Changing a nanobody against a Gorillibacterium zinc ribbon protein

The target was a zinc ribbon domain-containing protein from Gorillibacterium, or possibly one domain of it: MMTSEMTICQSCAMPLTTPETFGTNADGSKNEEYCTYCMQDGIFLDDCSMEKQIEDCIPHVSNNNPYPDAGAARTAMHEIFPKLKRWSKER

The starting nanobody, numbered sequentially along its chain rather than by an antibody scheme, was: QVQLQESGGGLVQPGGSLRLSCAASGFTSSILAMRWYRQAPGEEREFVAFIKWSSGSTNYADSVKGRFTISRDNGKNTLYLQMNSLKPEDTAVYFCVAAGRFEPNSWGQGTQVTVSS

Modelled complex:
Amino acid sequence: MMTSEMTICQSCAMPLTTPETFGTNADGSKNEEYCTYCMQDGIFLDDCSMEKQIEDCIPHVSNNNPYPDAGAARTAMHEIFPKLKRWSKER
Amino acid sequence: QVQLQESGGGLVQPGGSLRLSCAASGFTSSILAMRWYRQAPGEEREFVAFIKWSSGSTNYADSVKGRFTISRDNGKNTLYLQMNSLKPEDTAVYFCVAAGRFEPNSWGQGTQVTVSS
Repeated sequence: MMTSEMTICQSCAMPLTTPETFGTNADGSKNEEYCTYCMQDGIFLDDCSMEKQIEDCIPHVSNNNPYPDAGAARTAMHEIFPKLKRWSKER
Repeated sequence: QVQLQESGGGLVQPGGSLRLSCAASGFTSSILAMRWYRQAPGEEREFVAFIKWSSGSTNYADSVKGRFTISRDNGKNTLYLQMNSLKPEDTAVYFCVAAGRFEPNSWGQGTQVTVSS
């Protein structure tokens, strides 16, 4: 009960709802902090900036999935991403 | 669709060397990372080596550190694995695995490496 209603990837905010969405640790076990699209084998898949990752995600979360358009997606992600573990430590 | 083709496998004596290649095509976005995995008969797939495509940063499984070197040619979308000081325990099918932003696990068909004892 102490967790948020939904656990999200600490890199891209994707919901972590099933073991298939979890990333993997270096030993092959599931990583419960980062999704499969962001972390494999305990390693982030790329070294991009927070801003680049936001821009790369926009096409995939626009068109009412869940955001109505790119502008809404960009605004929401710029509010969310700085609070995520990956990006709050980058500074 | 993404296609990955491994090559360079074969039969080699202990202490020998092989160089594997993996050609990638069909990505709709930039490749983020590529990896080598291996699987011996009756065993689970095992991580071998990882390279971040843009930066060239690498990581290795402890069992292969100092003997294997992962590298890539960005201009040709080709991944390499130089395997030196090969041991019978390295006998496996070696898989190339590639990740794009939204395609995190694209697998090749594998190439057989056999190290005779």

All structures and binding effects described here were predicted by computation, and none should be taken as an experimental measurement.

1. The first change was N105I, in the binder's CDR3, where the asparagine had only grazed the target's T36 and Q40. It was predicted to diminish binding, and the starting design remained the running best. The variant could not be placed on the target with confidence, so there were no new contacts to inspect. Isoleucine may have been a poor match for these polar neighbors, since its side chain cannot form hydrogen bonds.

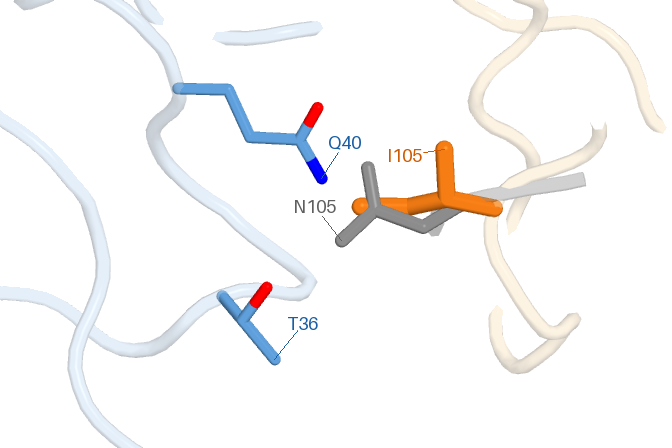
N105I beside the target's T36 and Q40, with the old side chain in gray, the new one in orange and target residues in blue. These views use one predicted model apiece and draw its polar contacts as dashes; the description keeps to bonds found in a majority of the models.

2. Next came L32K/R35S, both in CDR1. The binder's L32 had rested against the target's L45 and D46, while R35 had leaned on Q40 and formed a salt bridge with D41. Predicted affinity was lower, and the pair was dropped. Again, no reliable pose emerged. Putting a charge beside a leucine and removing the partner of an aspartate could each have been costly, but this trial could not separate them.

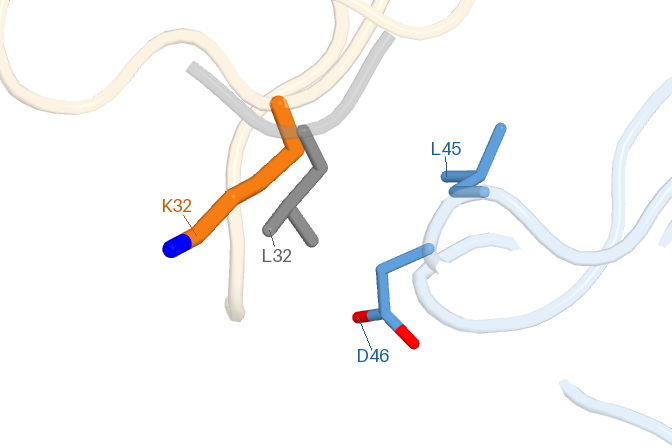
L32K with the target's L45 and D46.

3. L32I/R35K revisited the same positions, the leucine on the target's L45 and D46 and the arginine at its Q40 and D41. This design was predicted to bind far better and became the running best. I32 kept the contact with L45 but left D46, while K35 retained the D41 salt bridge and hydrogen-bonded to Q40. Elsewhere, the binder's F102 reached the target's Y37, and its A33 and P104 lost contacts. Keeping a hydrophobic group at 32 and a positive one at 35, in different shapes, probably improved the fit, though neither change could be credited alone.

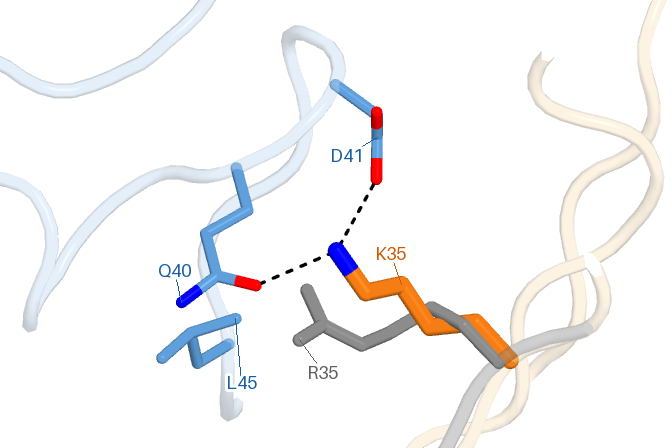
R35K with the target's Q40, D41 and L45.

4. S54R changed a CDR2 serine that had made no lasting contact with the target. Predicted affinity was essentially unchanged, so the serine stayed. The arginine found no steady partner either, which suggested that an extra positive charge was not enough in this setting, even against an acidic target.

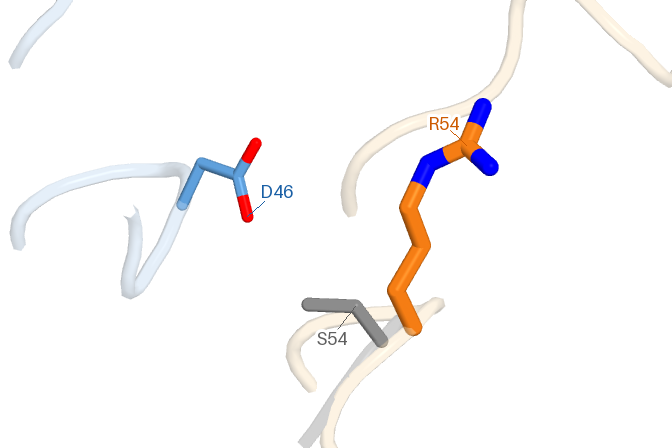
S54R with the target's D46.

5. N59W, also in CDR2, replaced an asparagine that lay against the target's I43. The variant was predicted to bind about as well as the running best and was not kept. Tryptophan sat on the same isoleucine, and the binder's R101 picked up a hydrogen bond to the target's Q53. There was apparently room for a large ring at 59, but little to gain from it.

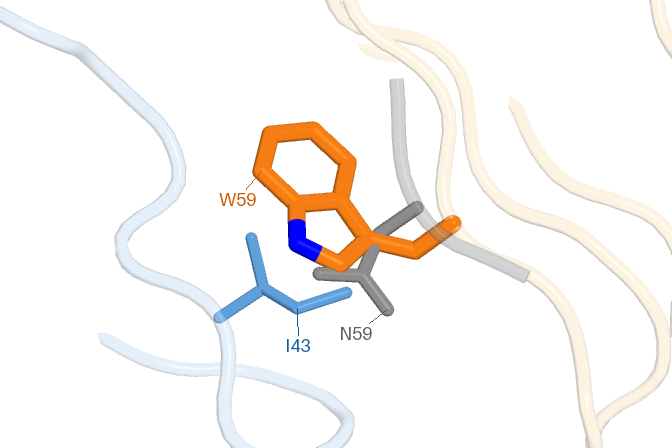
N59W with the target's I43.

6. N59I/F102H combined another change to the asparagine on the target's I43 with one in CDR3, where F102 had touched the target's Y37, D56, C57 and H60. The pair was predicted to diminish binding and was set aside. I59 still met I43, but H102 held on only to H60. The smaller, more polar ring was the likelier culprit, given its lost packing and the earlier tolerance at 59, although it was not tested by itself.

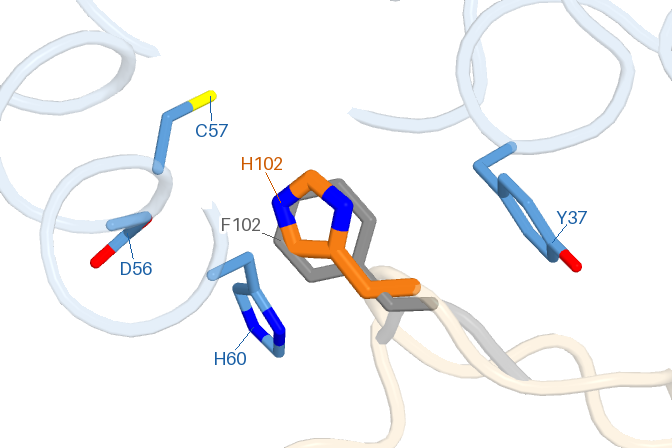
F102H with the target's Y37, D56, C57 and H60.

7. K52R/S54R altered two CDR2 positions. The binder's K52 had hydrogen-bonded to the backbone of the target's F44, lain along L45, D46 and D47, and formed a salt bridge with D47; S54 had no steady partner. Predicted affinity was higher, making this the running best. R52 preserved the lysine's contacts, and R54 now formed salt bridges with the target's D46 and D56, despite sitting near the like charge of the target's own K52. Since S54R alone had made no difference, R52 may have helped position R54, or may have contributed in its own right.

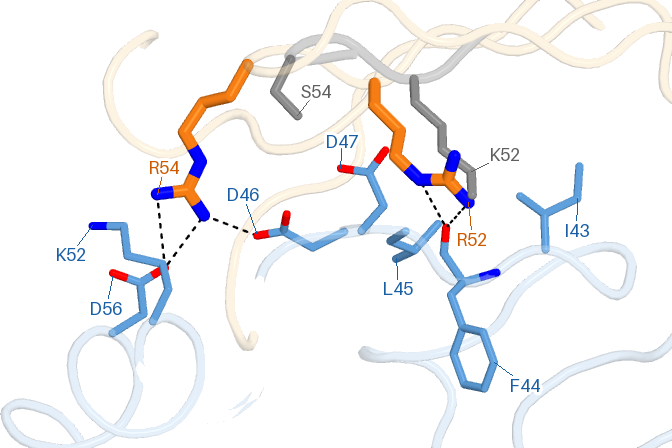
K52R/S54R with the target's I43 through D47, K52 and D56.

8. F50L changed the CDR2 phenylalanine that packed against the target's I43 and L45. It was predicted to boost binding and was carried forward in the new running best. The leucine only brushed those residues, while the binder's R54 came to rest against the target's K52. Less direct contact did not readily explain a gain. Perhaps the smaller side chain let the surrounding interface settle more comfortably.

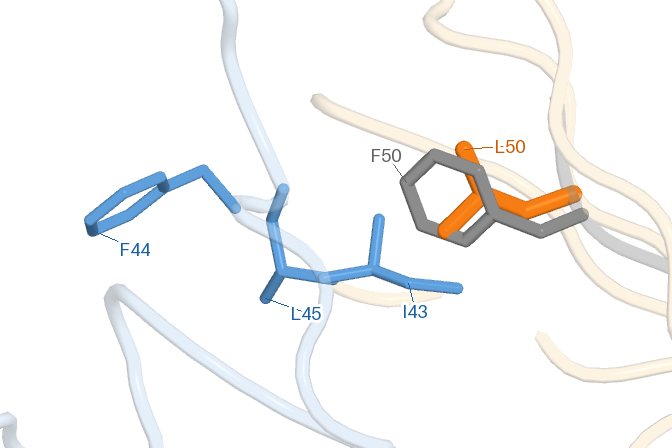
F50L with the target's I43, F44 and L45.

9. In L50G/R54S, the changes fell on the leucine lightly touching the target's I43 and L45 and on the arginine bridging its D46 and D56. The design was predicted to bind worse, and both residues were retained. Neither G50 nor S54 made steady contact, and the binder's F102 lost a contact it had by then formed with the target's C12. The cost could have come from an empty space at 50, the missing charge at 54, or both.

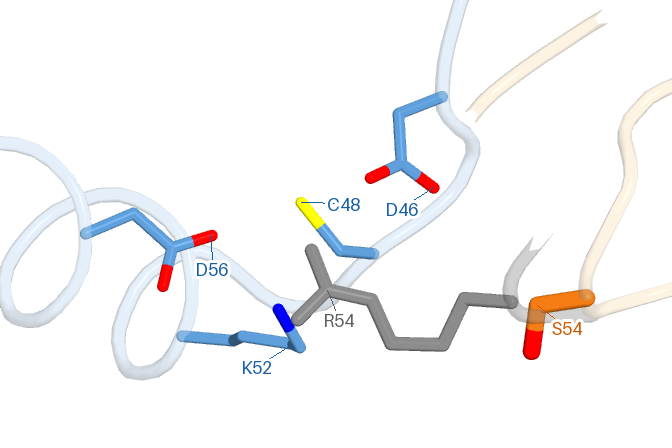
R54S with the target's D46, C48, K52 and D56.

10. R101G removed a CDR3 side chain that lay against the target's D56 and H60. Predicted affinity stayed about level, and the running best kept its arginine. Glycine made no lasting contact, while the binder's I32 gained one with the target's D46. R101 therefore seemed dispensable here, possibly because R54 already supplied a positive partner for D56.

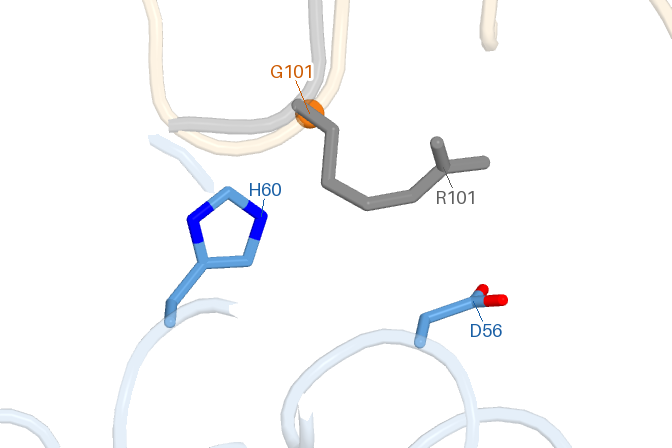
R101G with the target's D56 and H60.

11. R54K exchanged the arginine that paired with the target's D46 and D56 and pressed against its K52. The change had little predicted effect on binding and was not adopted. Lysine lost the salt bridges and the packing, yet remained near the target's K52. The contacts did not explain this tolerance. A positive charge in the vicinity may have been sufficient, so those particular salt bridges could not be considered essential.

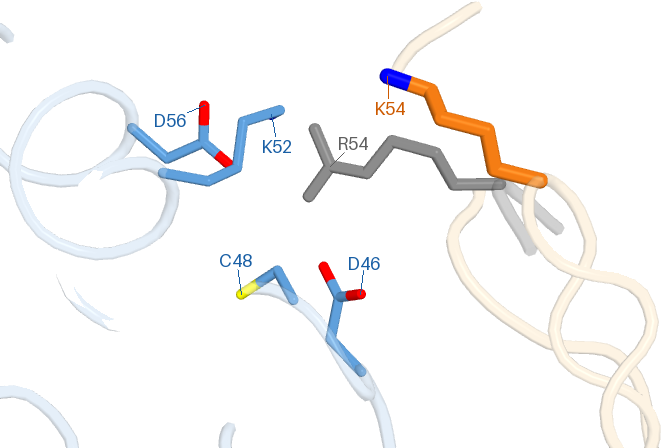
R54K with the target's D46, C48, K52 and D56.

12. S57T/P104K paired a CDR2 change with one in CDR3. The binder's S57 had hydrogen-bonded to the target's D47, and P104 had just skimmed the target's Y37. Predicted binding was much the same, so the running best stood. Threonine maintained the hydrogen bond, presumably through its own hydroxyl, and K104 was as peripheral as the proline had been.

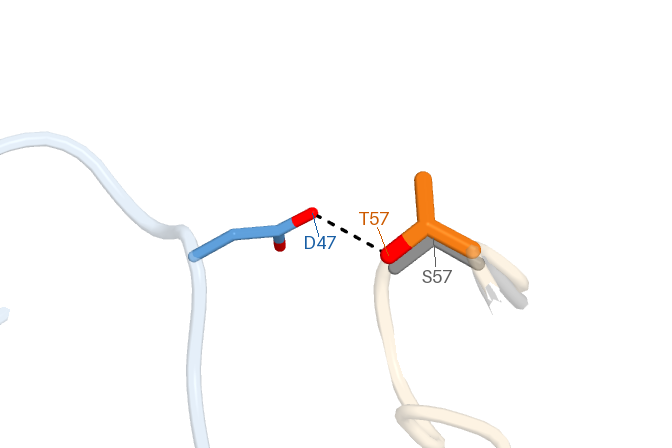
S57T with the target's D47.

13. F102Y added a hydroxyl to the CDR3 ring that nestled among the target's C12, M14, Y37, C57 and H60. Predicted affinity was comparable, and phenylalanine stayed. Tyrosine touched all the same residues. Set beside the histidine variant, this suggested that the site suited a six-membered aromatic ring, with the hydroxyl offering no clear advantage.

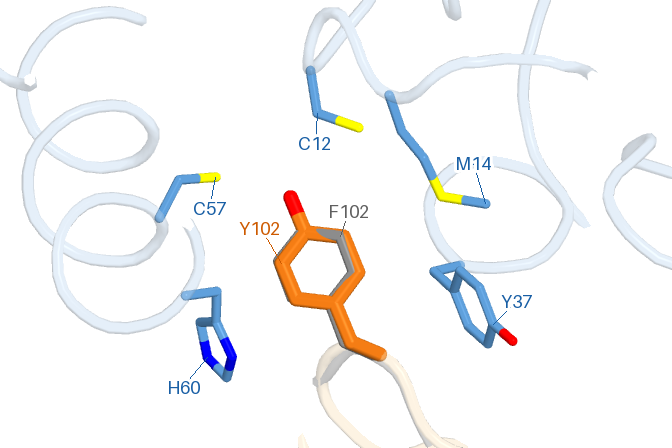
F102Y with the target's C12, M14, Y37, C57 and H60.

14. K35R/L50F restored two starting residues. The binder's K35 had engaged the target's Q40 and D41, and L50 had sat lightly on I43 and L45. Together, the changes were predicted to diminish binding, and they were discarded. R35 made the same polar contacts as lysine, F50 packed more closely, and R52 regained a salt bridge with the target's D47, while R54 lost its packing on the target's K52. These contacts gave no clear reason for the decline. It agreed with the earlier preference for leucine at 50, but left the role of 35 unresolved.

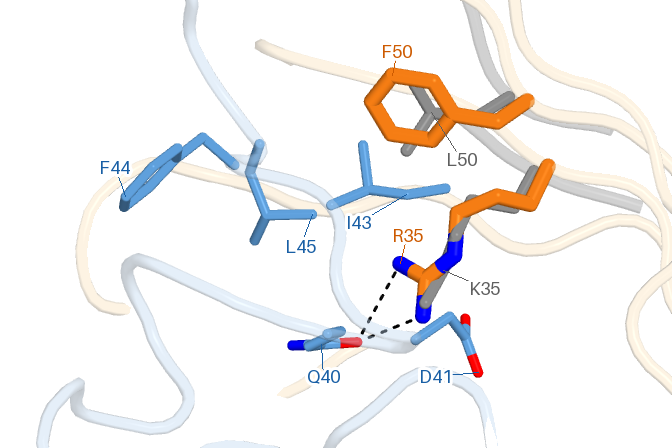
K35R/L50F with the target's Q40, D41, I43, F44 and L45.

15. R52Y/N105Q involved the binder's arginine that hydrogen-bonded to the target's F44 backbone and ran along L45 to D47, plus the asparagine that by now hydrogen-bonded to Q40. The variant was predicted to bind worse and was not taken further. Y52 kept the backbone bond and the packing, adding contact with F44, whereas Q105 only grazed Q40 and L45. The binder's K35 lost its bonds to Q40 and D41, and R54 its salt bridge to D46. Either change might have shifted the binder enough to disturb these polar links, and tyrosine also removed a charge beside the target's aspartates.

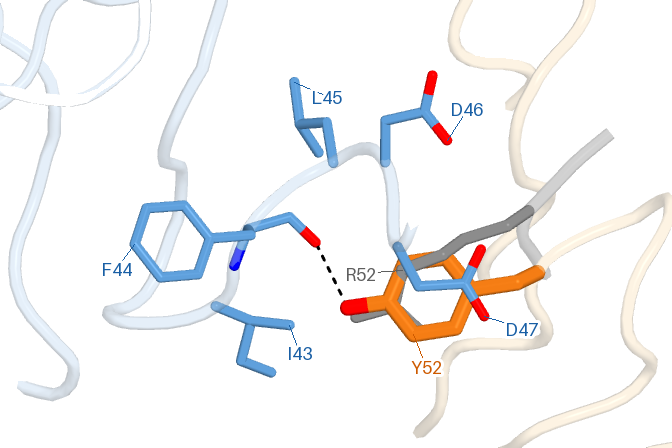
R52Y with the target's I43, F44, L45, D46 and D47.

16. S57I/R101S changed the binder's serine that hydrogen-bonded to the target's D47 and its arginine resting on D56 and H60. Predicted affinity was far lower, leaving the running best in place. I57 hardly reached D47, S101 hardly reached D56, and R54 lost its salt bridges with D46 and D56 and its packing on the target's K52. Because glycine had been tolerated at 101 and threonine at 57, the likeliest cause was a bulkier side chain with no hydroxyl facing D47, although S57I was never tried alone.

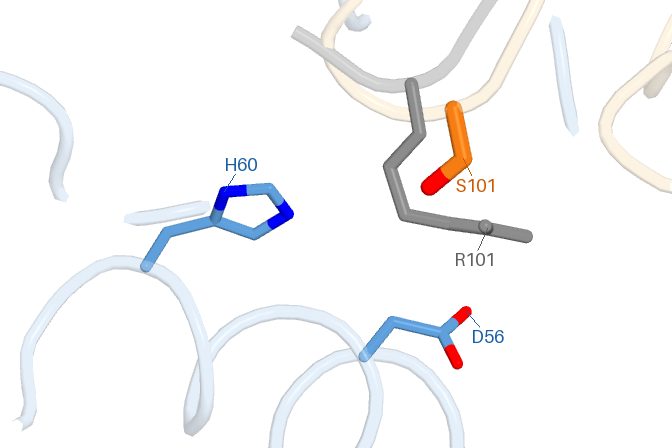
R101S with the target's D56 and H60.

The best design overall came from trial 8 and carried L32I/R35K/F50L/K52R/S54R. It was predicted to bind far better than the starting nanobody, with moderate confidence in the modelled interface.

Its sequence was: QVQLQESGGGLVQPGGSLRLSCAASGFTSSIIAMKWYRQAPGEEREFVALIRWRSGSTNYADSVKGRFTISRDNGKNTLYLQMNSLKPEDTAVYFCVAAGRFEPNSWGQGTQVTVSS

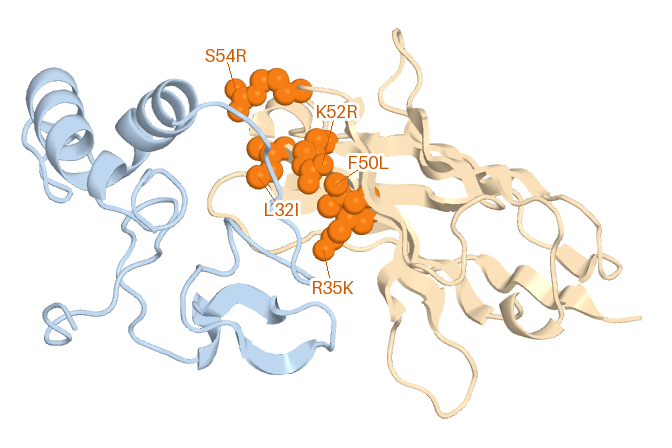
The final complex, with the target in pale blue, the binder in pale orange and the side chains that differ from the start as orange spheres.

Taken together, the predictions favored a binder that matched the alternating acidic and hydrophobic residues of the target's Q40 to D47 loop. At Q40 and D41, that meant lysine at binder position 35, supported by hydrogen bonds from the binder's N105 and framework Y37. At I43 and L45, it meant moderate hydrophobic bulk, with isoleucine at 32 and leucine preferred over phenylalanine at 50. Around D46, D47 and D56, the favored arrangement was arginine at 52, arginine or lysine at 54, and a small hydroxyl side chain at 57, alongside the binder's S55. Phenylalanine or tyrosine at 102 covered the neighboring patch formed by the target's C12, M14, Y37, C57 and H60.

Binder positions 59, 101 and 104 appeared more permissive. The predictions argued against isoleucine at 105 and a return to phenylalanine at 50. With less certainty, because the changes came in pairs, they also disfavored a charge at 32, glycine at 50, histidine at 102, loss of positive charge at 35, 52 or 54, and especially isoleucine in place of the hydroxyl side chain at 57.